Scientist: The site features a tryptophan on a strand of the target, a Gfo/Idh/MocA-like oxidoreductase N-terminal domain-containing protein from Alphaproteobacteria.

The target reads: MNSKTIWVGVIGAGGNTRARHIPGLQVLPGVEIVAVANRTPRSGKRVADEFAIPHLADDWRAIIDDDGIDAVCIGTPGRICTPR

The starting antibody Fv, numbered sequentially along each chain, reads: VH: EVQLVESGGGLVQPDGSLRLSCAVSGYSSKSFELFNWIRQTPGKGLEWVASVSKGGRLNYNPSVKGRITISRDGSKNTFYLQMNSLRAEDTAVYYCAKNVVILGIIIIDVWGQGTLVTVSS VL: DIQLTQSPSSLSASVGDRVTITCRASKSTKNSFLDQLNWYQQKPGRAPKLLIYAASNLKSGVPSRFSGSGSGTDFTLTISSLQPEDFATYYCQQYSLRSGTFGQGTKVEIK

The predicted pose of the binder on its target:
Amino acid sequence: MNSKTIWVGVIGAGGNTRARHIPGLQVLPGVEIVAVANRTPRSGKRVADEFAIPHLADDWRAIIDDDGIDAVCIGTPGRICTPR
Amino acid sequence: EVQLVESGGGLVQPDGSLRLSCAVSGYSSKSFELFNWIRQTPGKGLEWVASVSKGGRLNYNPSVKGRITISRDGSKNTFYLQMNSLRAEDTAVYYCAKNVVILGIIIIDVWGQGTLVTVSS
Amino acid sequence: DIQLTQSPSSLSASVGDRVTITCRASKSTKNSFLDQLNWYQQKPGRAPKLLIYAASNLKSGVPSRFSGSGSGTDFTLTISSLQPEDFATYYCQQYSLRSGTFGQGTKVEIK
């Protein structure tokens, strides 16, 4: 397995996700957060800018449907990170 | 102030091999980083060749897959382009280039000055 | 993969002219809220320089005579009043997390 780094998309990056979950993922070896989709465009832009996430999706379906994203973390009540 | 410096170019015979290096200086940040090799010929203009993320995720232009490999040194700010079975059409100026991220948009904005690879018979 | 076709391949113009260059993508470049289509200027012996990102956003420090427009598959770079330093080759580019493609370039020459 040549590339061991997984690309992660985050859905619903609210306060707890911004404060704990994104920073926690960004320090993990082999994990890169590449996309975010929030309920509103403004909040999504804020998260993408704050954590320099390279892809702001207009809705969560774009993240689910992206074959290049290996795992999805959902940050609404209770965090759930699941492989695709 | 990120700077990229390519090296390793030169004259090589057909079917030969060459390894290009891209030395990155300046600050590394927490932001997503994607390093690219882009080559330029008079006939084909600019051609994106390959990219590697800071974490090692690899991407290739289908036109070069199988002969050309991008990699990074796991402990260094250096990225490589290994070119094997070289052909005349691989003659080009090779640029190393890096993204910036603006409000959820990834774009190439930082370029090196290029290194010339000449494949001569 | 997306193919990008620029038109024209070259043009001759005078200082003060309005110049329009088009870029057509073989399929939509749309991603998220903005198109993933960028414009670069390149002078001989130099690396390309970013002018416009995401179809219409002017890069900081680029003169306001440059503008970009379009969406989906058809994009345009406009120079409203050509200056001597604008004689160069211009490239459109699609770029994403996993791919990159450049148009073949448009050379803008002095008439």
């Amino acid at each position: 397995m040549n590339s061991k780094t997984i690309w992660v998309g985050v859905i619903g990056a609210g306060g707890n996700t911004r404060a704990r979950h994104i920073p926690g993922l960004q320090v993990l070896p082999g994990v890169e957060i590449v996309a975010v989709a929030n309920r509103t465009p403004r909040s999504g832009k804020r998260v993408a800018d704050e954590f320099a996430i390279p892809h702001l999706a207009d809705d969560w379906r774009a993240i689910i449907d992206d074959d290049g994203i290996d795992a999805v973390c959902i940050g609404t009540p209770g965090r759930i990170c699941t492989p695709r | 102030e990120v700077q990229l410096v390519e090296s390793g170019g030169g004259l090589v015979q057909p079917d030969g091999s060459l390894r290009l290096s891209c030395a990155v200086s300046g600050y590394s940040s927490k932001s997503f980083e994607l390093f690219n090799w882009i080559r330029q010929t008079p006939g084909k203009g600019l051609e994106w060749v390959a990219s590697v993320s800071k974490g090692g995720r690899l991407n290739y232009n289908p036109s070069v897959k199988g002969r050309i490999t991008i990699s990074r040194d796991g402990s260094k700010n250096t990225f490589y382009l290994q070119m094997n079975s070289l052909r005349a059409e691989d003659t080009a100026v090779y640029y190393c280039a890096k993204n910036v991220v603006i409000l959820g948009i990834i774009i190439i904005d930082v370029w090196g000055q290029g290194t010339l690879v000449t494949v001569s018979s | 993969d997306i193919q990008l076709t620029q038109s024209p391949s070259s043009l001759s113009a005078s200082v003060g002219d309005r110049v329009t260059i088009t870029c057509r993508a073989s399929k939509s470049t749309k991603n998220s809220f903005l198109d993933q289509l960028n414009w670069y200027q390149q002078k001989p012996g130099r690396a390309p320089k970013l002018l416009i990102y995401a179809a219409s956003n002017l890069k900081s420090g680029v003169p306001s005579r440059f503008s970009g427009s379009g969406s989906g598959t058809d994009f345009t770079l406009t120079i409203s009043s050509l200056q001597p330093e604008d004689f160069a080759t211009y490239y459109c580019q699609q770029y994403s997390l996993r791919s990159g493609t450049f148009g073949q370039g448009t050379k803008v020459e002095i008439k």

Colleague: Every structure and binding outcome here is computed, not measured.

Scientist: Take heavy-chain Gly55 to Arg and Gly104 to Ile, with light-chain Phe33 to Glu. Gly55's backbone hydrogen-bonds to target Thr5 and Glu32, Gly104's to target Leu56, and Phe33 has no steady contact. How does this mutant compare?

Colleague: It is predicted far behind the start. No reliable binding mode emerges, so the cause is unclear.

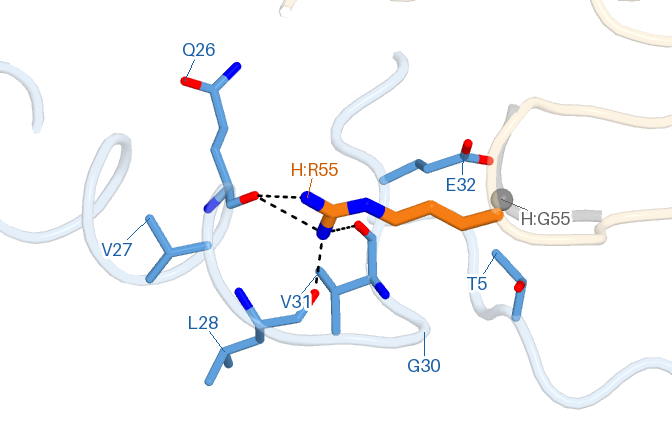
Heavy-chain Gly55 to Arg near target Thr5 and Glu32, with the old side chain gray, the new orange and the target blue. Each close-up shows one of several predicted models, with close polar atoms joined by dashes; only those that persist from model to model count as bonds in the text.

Scientist: Do heavy-chain Phe32 to Leu and Leu103 to Tyr, with light-chain Phe33 to Ile, reduce predicted binding? In CDR-H1, Phe32 rests against target Trp7, Glu32, Val34 and Pro54, while Leu103 meets target Asp49.

Colleague: Yes, sharply, by prediction. The placement is uncertain; Leu may underfill the ring's space, but no swap is isolated.

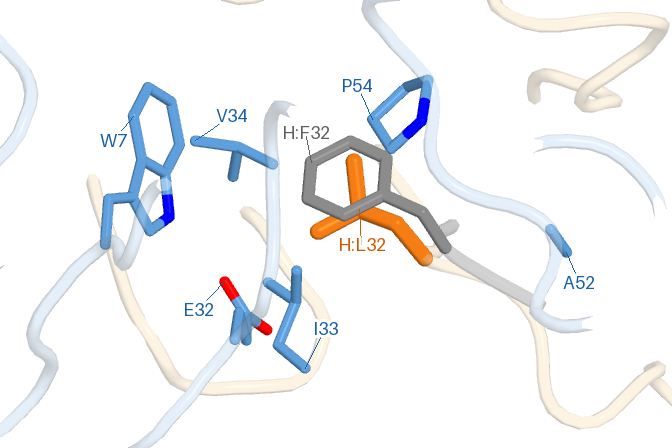
Heavy-chain Phe32 to Leu near target Trp7, Val34 and Pro54.

Scientist: Do heavy-chain Gly104 to Tyr and Ile105 to Arg, with light-chain Phe33 to Gln, impair modelled binding? Ile105, in CDR-H3, only grazes target Pro54.

Colleague: No, predicted binding improves, making this the baseline for further swaps. The pose shifts. Tyr104 keeps the backbone bond, lies against target Lys45, Ala48, Asp49 and Leu56, and hydrogen-bonds to Asp49. Gln33 reaches target His55, Ala57 and Asp58, while Arg105 contributes little contact. The wider footprint probably helps.

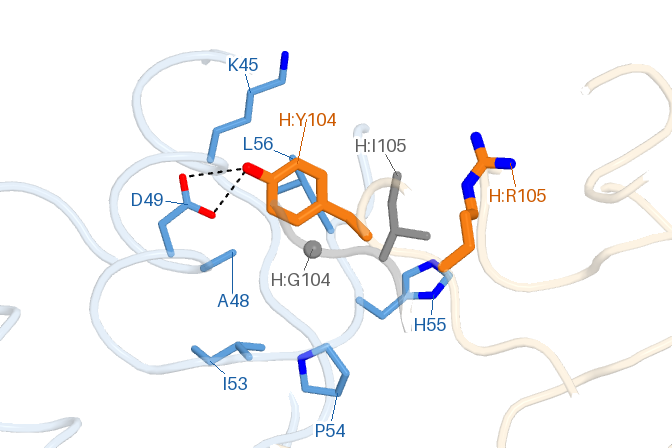
Heavy-chain Gly104 to Tyr and Ile105 to Arg near target Lys45, Asp49 and Leu56.

Scientist: Heavy-chain Gly56 bonds through its backbone to target Ser3. Is the target expected to be held less tightly after Gly56 to Asp?

Colleague: No, about equally in the prediction, so the baseline stays. Asp merely brushes target Thr5, and the lost bond seems dispensable.

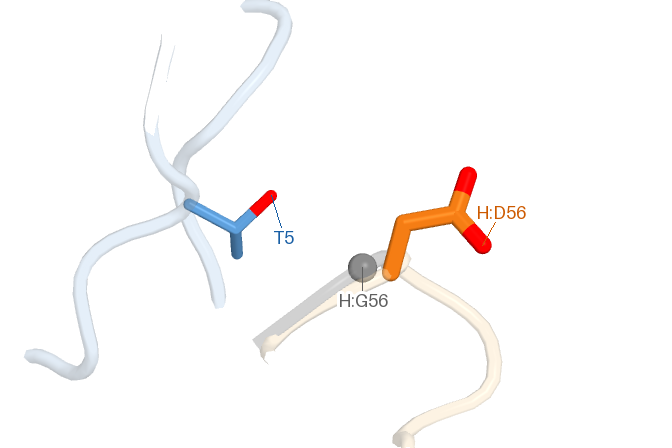
Heavy-chain Gly56 to Asp near target Thr5.

Scientist: Heavy-chain Tyr60 skims target Met1. Is the Tyr60 to Val mutant predicted to bind less well?

Colleague: No, about as well, as modelled, and it isn't kept. Val makes no steady contact, suggesting that touch matters little.

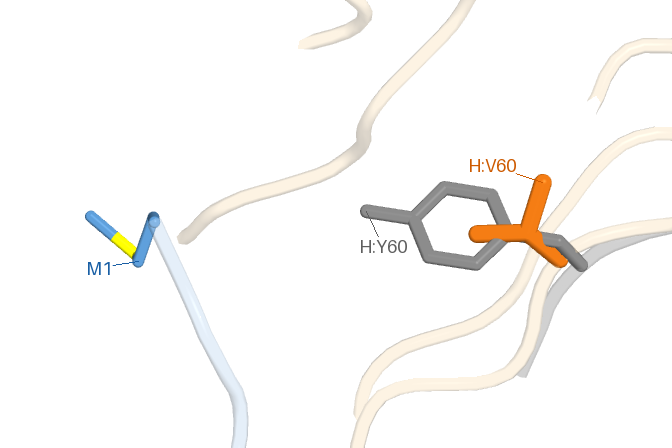
Heavy-chain Tyr60 to Val near target Met1.

Scientist: How do heavy-chain Phe32 to Asp and Ile106 to Tyr, with light-chain Leu97 to Ile, stack up? Ile106 sits on target Pro54, and Leu97, in CDR-L3, on target Trp7 and Ile69.

Colleague: Far behind, by prediction. Tyr106 and Ile97 add contacts, but Asp32 leaves the interface and heavy-chain Tyr104 loses its backbone bond. A carboxylate probably suits Phe32's largely hydrophobic patch poorly.

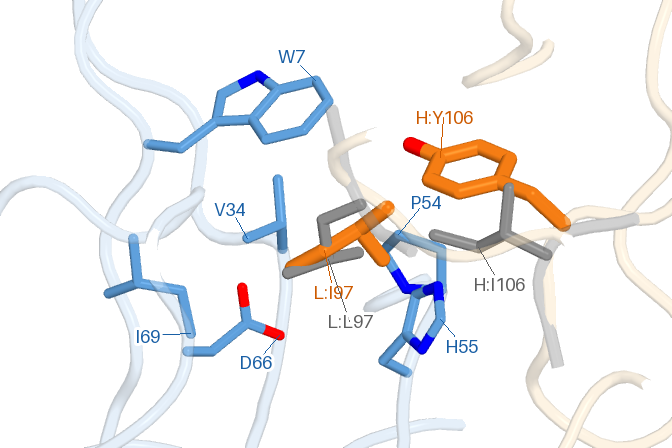
Light-chain Leu97 to Ile and heavy-chain Ile106 to Tyr near target Trp7, Pro54 and His55.

Scientist: Does heavy-chain Ile106 to Leu, on target Pro54, reduce predicted binding?

Colleague: No, computed binding increases, and this becomes the baseline. Leu still covers Pro54, while heavy-chain Arg105 gains a backbone bond to it and contact with target His55. Moving the branch away from the backbone may let the loop settle closer.

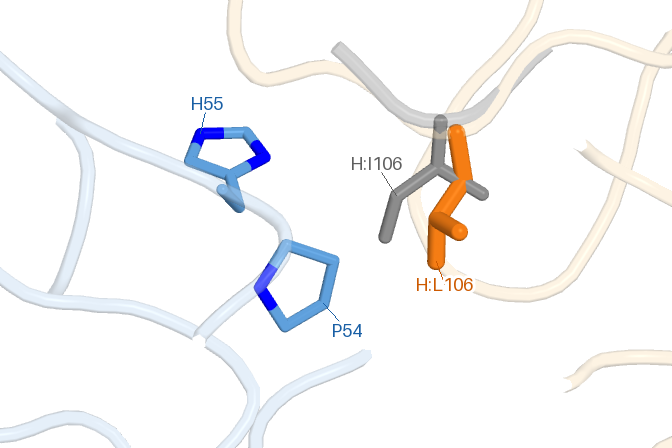
Heavy-chain Ile106 to Leu near target Pro54 and His55.

Scientist: Do heavy-chain Leu58 to Ala, Arg105 to Val and Leu106 to Ile, with light-chain Leu97 to Ile, impair computed binding? Leu58 meets target Ser3, Arg105 bonds to the backbone of target Pro54 and Leu56, and Leu97 now spans target Trp7, Val34, His55, Asp66 and Ile69.

Colleague: Yes, severely, in the prediction. Val105 loses both bonds, Ala58 hardly reaches the target, and Ile97 loses His55, Asp66 and Ile69. These losses plausibly compound the reversal at 106.

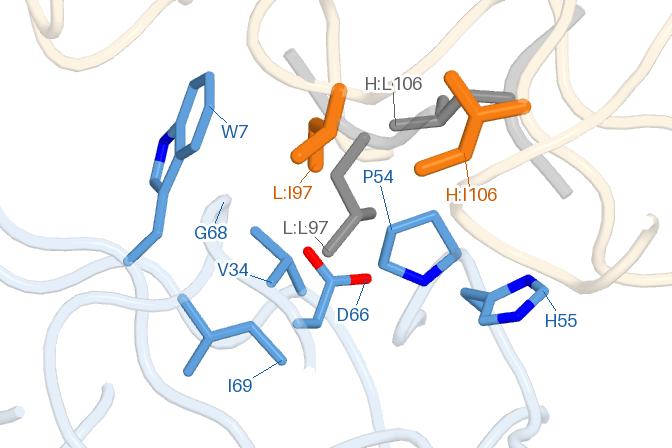
Light-chain Leu97 to Ile and heavy-chain Leu106 to Ile near target Trp7, Pro54 and His55.

Scientist: Is modelled binding less tight after heavy-chain Phe32 to Asp, Lys54 to Arg and Tyr104 to Ile, with light-chain Leu97 to Ile? Lys54 only grazes target Glu32; the others hold the patches described.

Colleague: Yes, it is expected to be much weaker. No dependable pose appears, perhaps because two interface rings go together.

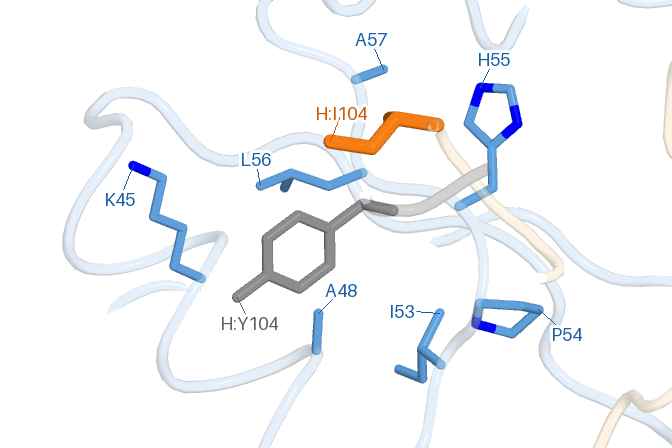
Heavy-chain Tyr104 to Ile, overlaid on the earlier pose, near target Lys45, Ala48 and Leu56.

Scientist: Is a mutant with heavy-chain Ser53 to Asp and Asn59 to Gly, plus light-chain Ser32 to Asn, expected to bind less well? Ser53 touches target Trp7 and hydrogen-bonds to target Glu32, Asn59 brushes Trp7, and Ser32 bonds to target Asp58's backbone.

Colleague: Yes, far less well, as modelled. Asp53 bonds to Trp7 instead, Gly59 loses touch, and Asn32 moves to target Asp59. Heavy-chain Gly55 also releases Glu32, so an acid may be unwelcome there.

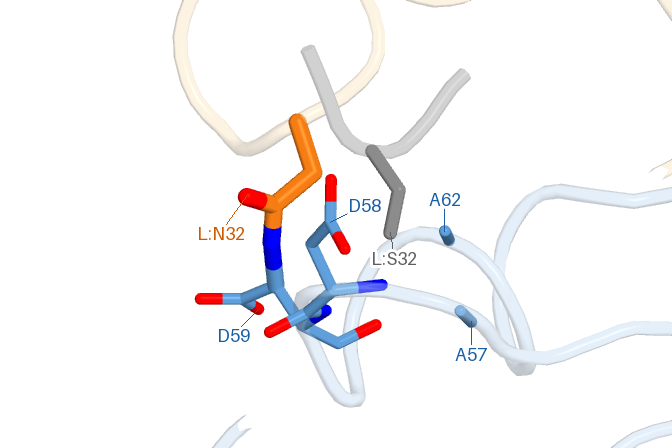
Light-chain Ser32 to Asn near target Asp58 and Asp59.

Scientist: How do heavy-chain Phe32 to Leu, Lys54 to Tyr and Gly55 to Ile compare? All three original residues touch target Glu32.

Colleague: They are predicted far behind. With no trustworthy pose, contacts can't explain it.

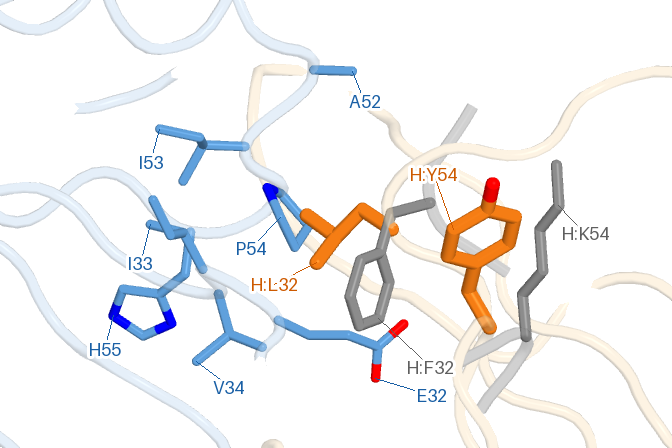
Heavy-chain Phe32 to Leu and Lys54 to Tyr, overlaid on the earlier pose, near target Glu32, Val34 and Pro54.

Scientist: Does light-chain Leu97 to Ala reduce computed binding? Leu97 still stretches from target Trp7 to Ile69.

Colleague: Yes, predicted binding falls. Ala retains only Trp7, so a methyl group seems too small for this surface.

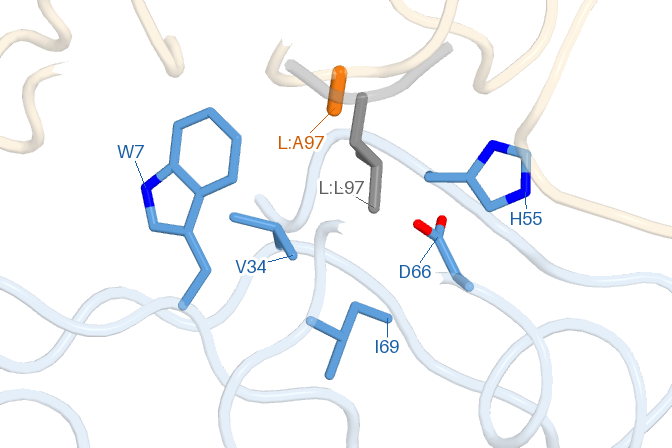
Light-chain Leu97 to Ala near target Trp7, Val34 and Ile69.

Scientist: Do heavy-chain Phe32 to Gly, Gly55 to Asp and Leu58 to Gln impair predicted binding? The originals contact target Trp7, Glu32 and Ser3, respectively.

Colleague: Yes, greatly, by computation. The pose is unresolved, though losing the ring and adding an acid near Glu32 could both hurt.

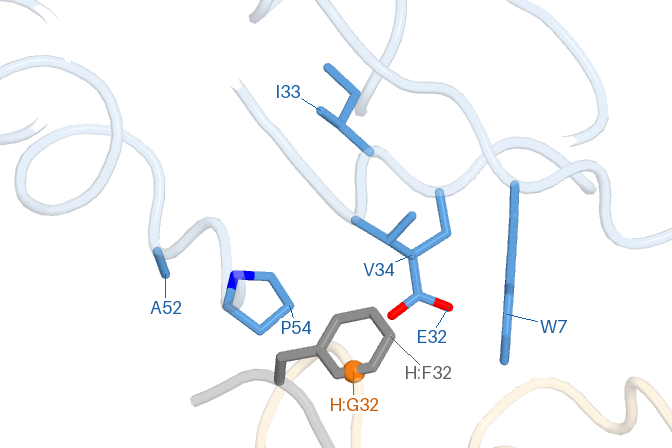
Heavy-chain Phe32 to Gly near target Trp7, Val34 and Pro54.

Scientist: Is computed binding less tight after heavy-chain Leu34 to Val, Gly55 to Lys and Ile107 to Val, with light-chain Gln36 to Ser? Leu34 touches target Trp7, Gly55 has its backbone bonds, Ile107 has no steady partner, and Gln36 skims target His55.

Colleague: No, it is predicted tighter, giving a new baseline. Heavy-chain Val34 keeps Trp7, while Val107 and Ser36 make no steady contact. Lys55 preserves its backbone bonds and adds hydrogen bonds to the backbone of target Gln26, Leu28 and Val31, whose carbonyls would suit its amine. It may drive the gain, but it isn't isolated, and Arg fared badly there alongside different swaps.

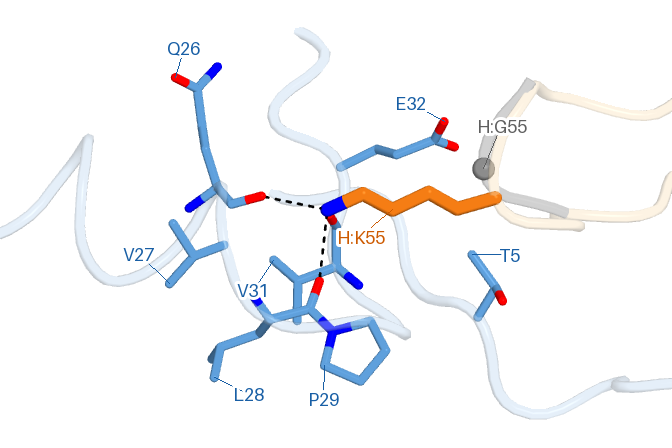
Heavy-chain Gly55 to Lys near target Gln26, Leu28, Val31 and Glu32.

Scientist: Is a mutant with heavy-chain Gly56 to Met and Leu106 to Tyr, plus light-chain Leu34 to Pro, predicted to bind less well? Gly56 grazes target Asn2 and Thr5, Leu106 covers target Pro54 and His55, and Leu34 meets target His55 and Asp66.

Colleague: Yes, far less well, by prediction. All three new residues only skim the target, so weakened packing around His55 is a likely cause.

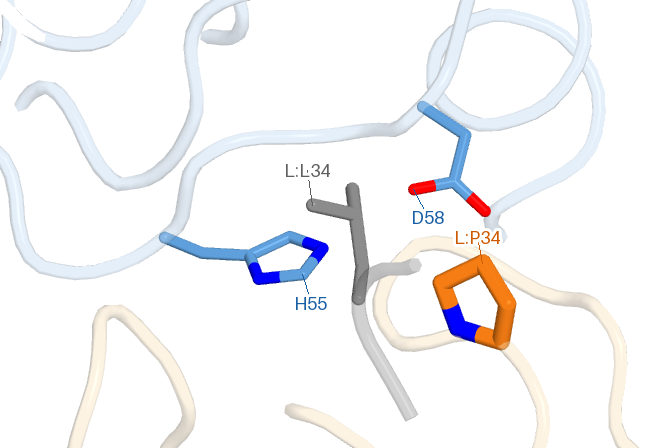
Light-chain Leu34 to Pro, with the old binder overlaid on the new pose, near target His55 and Asp58.

Scientist: How do heavy-chain Lys54 to Leu and Lys55 to Gly, with light-chain Asn31 to Gly and Gln33 to Phe, stack up? Both lysines touch target Glu32, Asn31 meets target Ala62 and Asp66, and Gln33 bonds to the backbone of target Asp58 and Asp59.

Colleague: Far behind, as modelled. Leu54 changes little, but Gly55 forfeits the side-chain bonds and Gly31 its packing. Phe33 adds packing without hydrogen bonds, which apparently can't compensate.

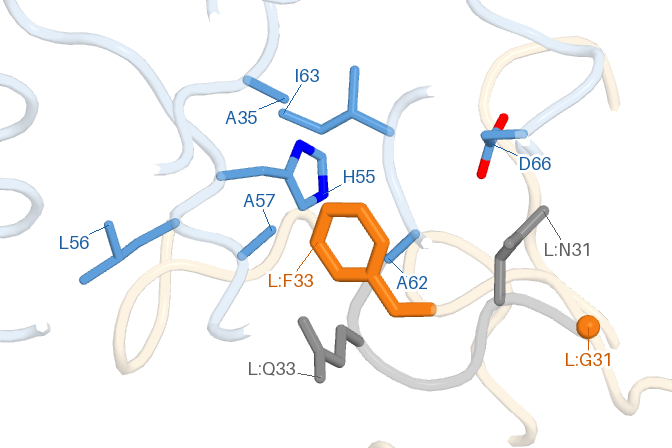
Light-chain Gln33 to Phe and Asn31 to Gly near target Ala57, Ala62 and Asp66.

Scientist: Heavy-chain Ile108 has no steady contact. Does Ile108 to Thr reduce modelled binding?

Colleague: No, predicted binding holds, probably because Thr also stays clear of the target. The baseline stands.

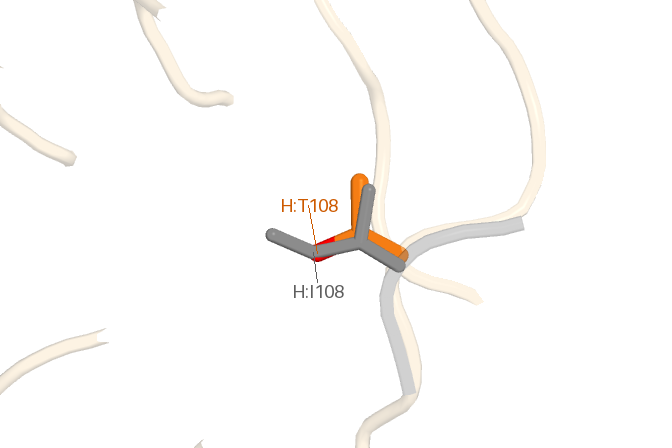
Heavy-chain Ile108 to Thr, with no target residue close enough to draw.

Scientist: Do heavy-chain Ser53 to Asp, Arg57 to Met and Asn59 to Trp, with light-chain Asn31 to Thr, impair computed binding? Ser53, Arg57 and Asn59 flank target Trp7, Arg57 also salt-bridges target Asp70, and Asn31 meets target Ala62 and Asp66.

Colleague: Yes, heavily, in the prediction. Trp59 rests on Trp7, but Met57 loses the salt bridge, Thr31 disengages and Asp53 sits near the like-charged target Glu32. Heavy-chain Lys55 loses its backbone bonds too, suggesting a disrupted CDR-H2 network.

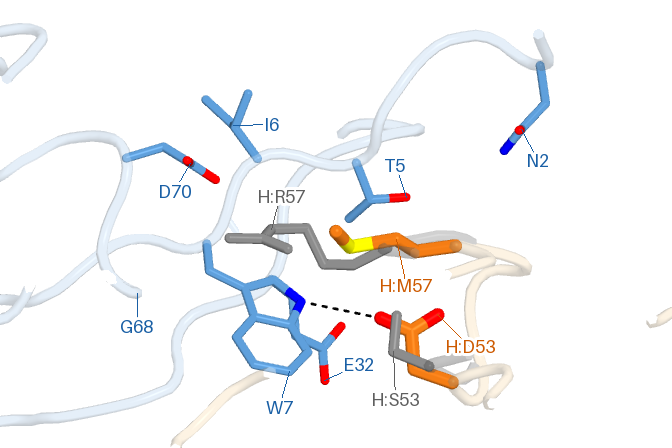
Heavy-chain Arg57 to Met and Ser53 to Asp near target Trp7, Glu32 and Asp70.

Scientist: Which design comes out best?

Colleague: The one carrying heavy-chain Val34, Lys55, Tyr104, Arg105, Leu106 and Val107, with light-chain Gln33 and Ser36. It is predicted to bind far better than the start, with a confidently modelled interface.

Its sequence is: VH: EVQLVESGGGLVQPDGSLRLSCAVSGYSSKSFEVFNWIRQTPGKGLEWVASVSKKGRLNYNPSVKGRITISRDGSKNTFYLQMNSLRAEDTAVYYCAKNVVILYRLVIDVWGQGTLVTVSS VL: DIQLTQSPSSLSASVGDRVTITCRASKSTKNSQLDSLNWYQQKPGRAPKLLIYAASNLKSGVPSRFSGSGSGTDFTLTISSLQPEDFATYYCQQYSLRSGTFGQGTKVEIK

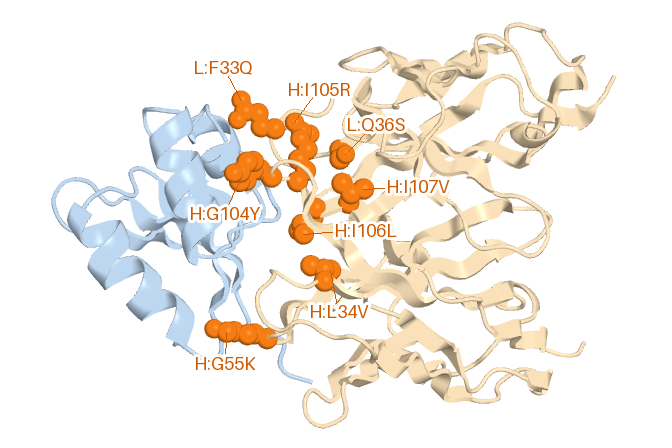
The final complex, target pale blue and binder pale orange, with side chains changed from the start as orange spheres.

Scientist: What does this target want from a binder?

Colleague: The predictions favor hydrophobic cover over target Trp7, Val34 and Pro54, from an aromatic at heavy-chain 32 and leucines at heavy-chain 106 and light-chain 97. Around that, they favor heavy-chain Tyr104 against the helix bearing target Asp49, heavy-chain Lys55 and light-chain Gln33 bonding to target backbone, and heavy-chain Ser53 and Arg57 pairing with target Glu32 and Asp70.

They disfavor shrinking light-chain Leu97, replacing heavy-chain Phe32, putting Tyr at heavy-chain 106 or placing acids beside target Glu32. Only the two leucine preferences rest on single swaps; the others are inferred from combined mutants.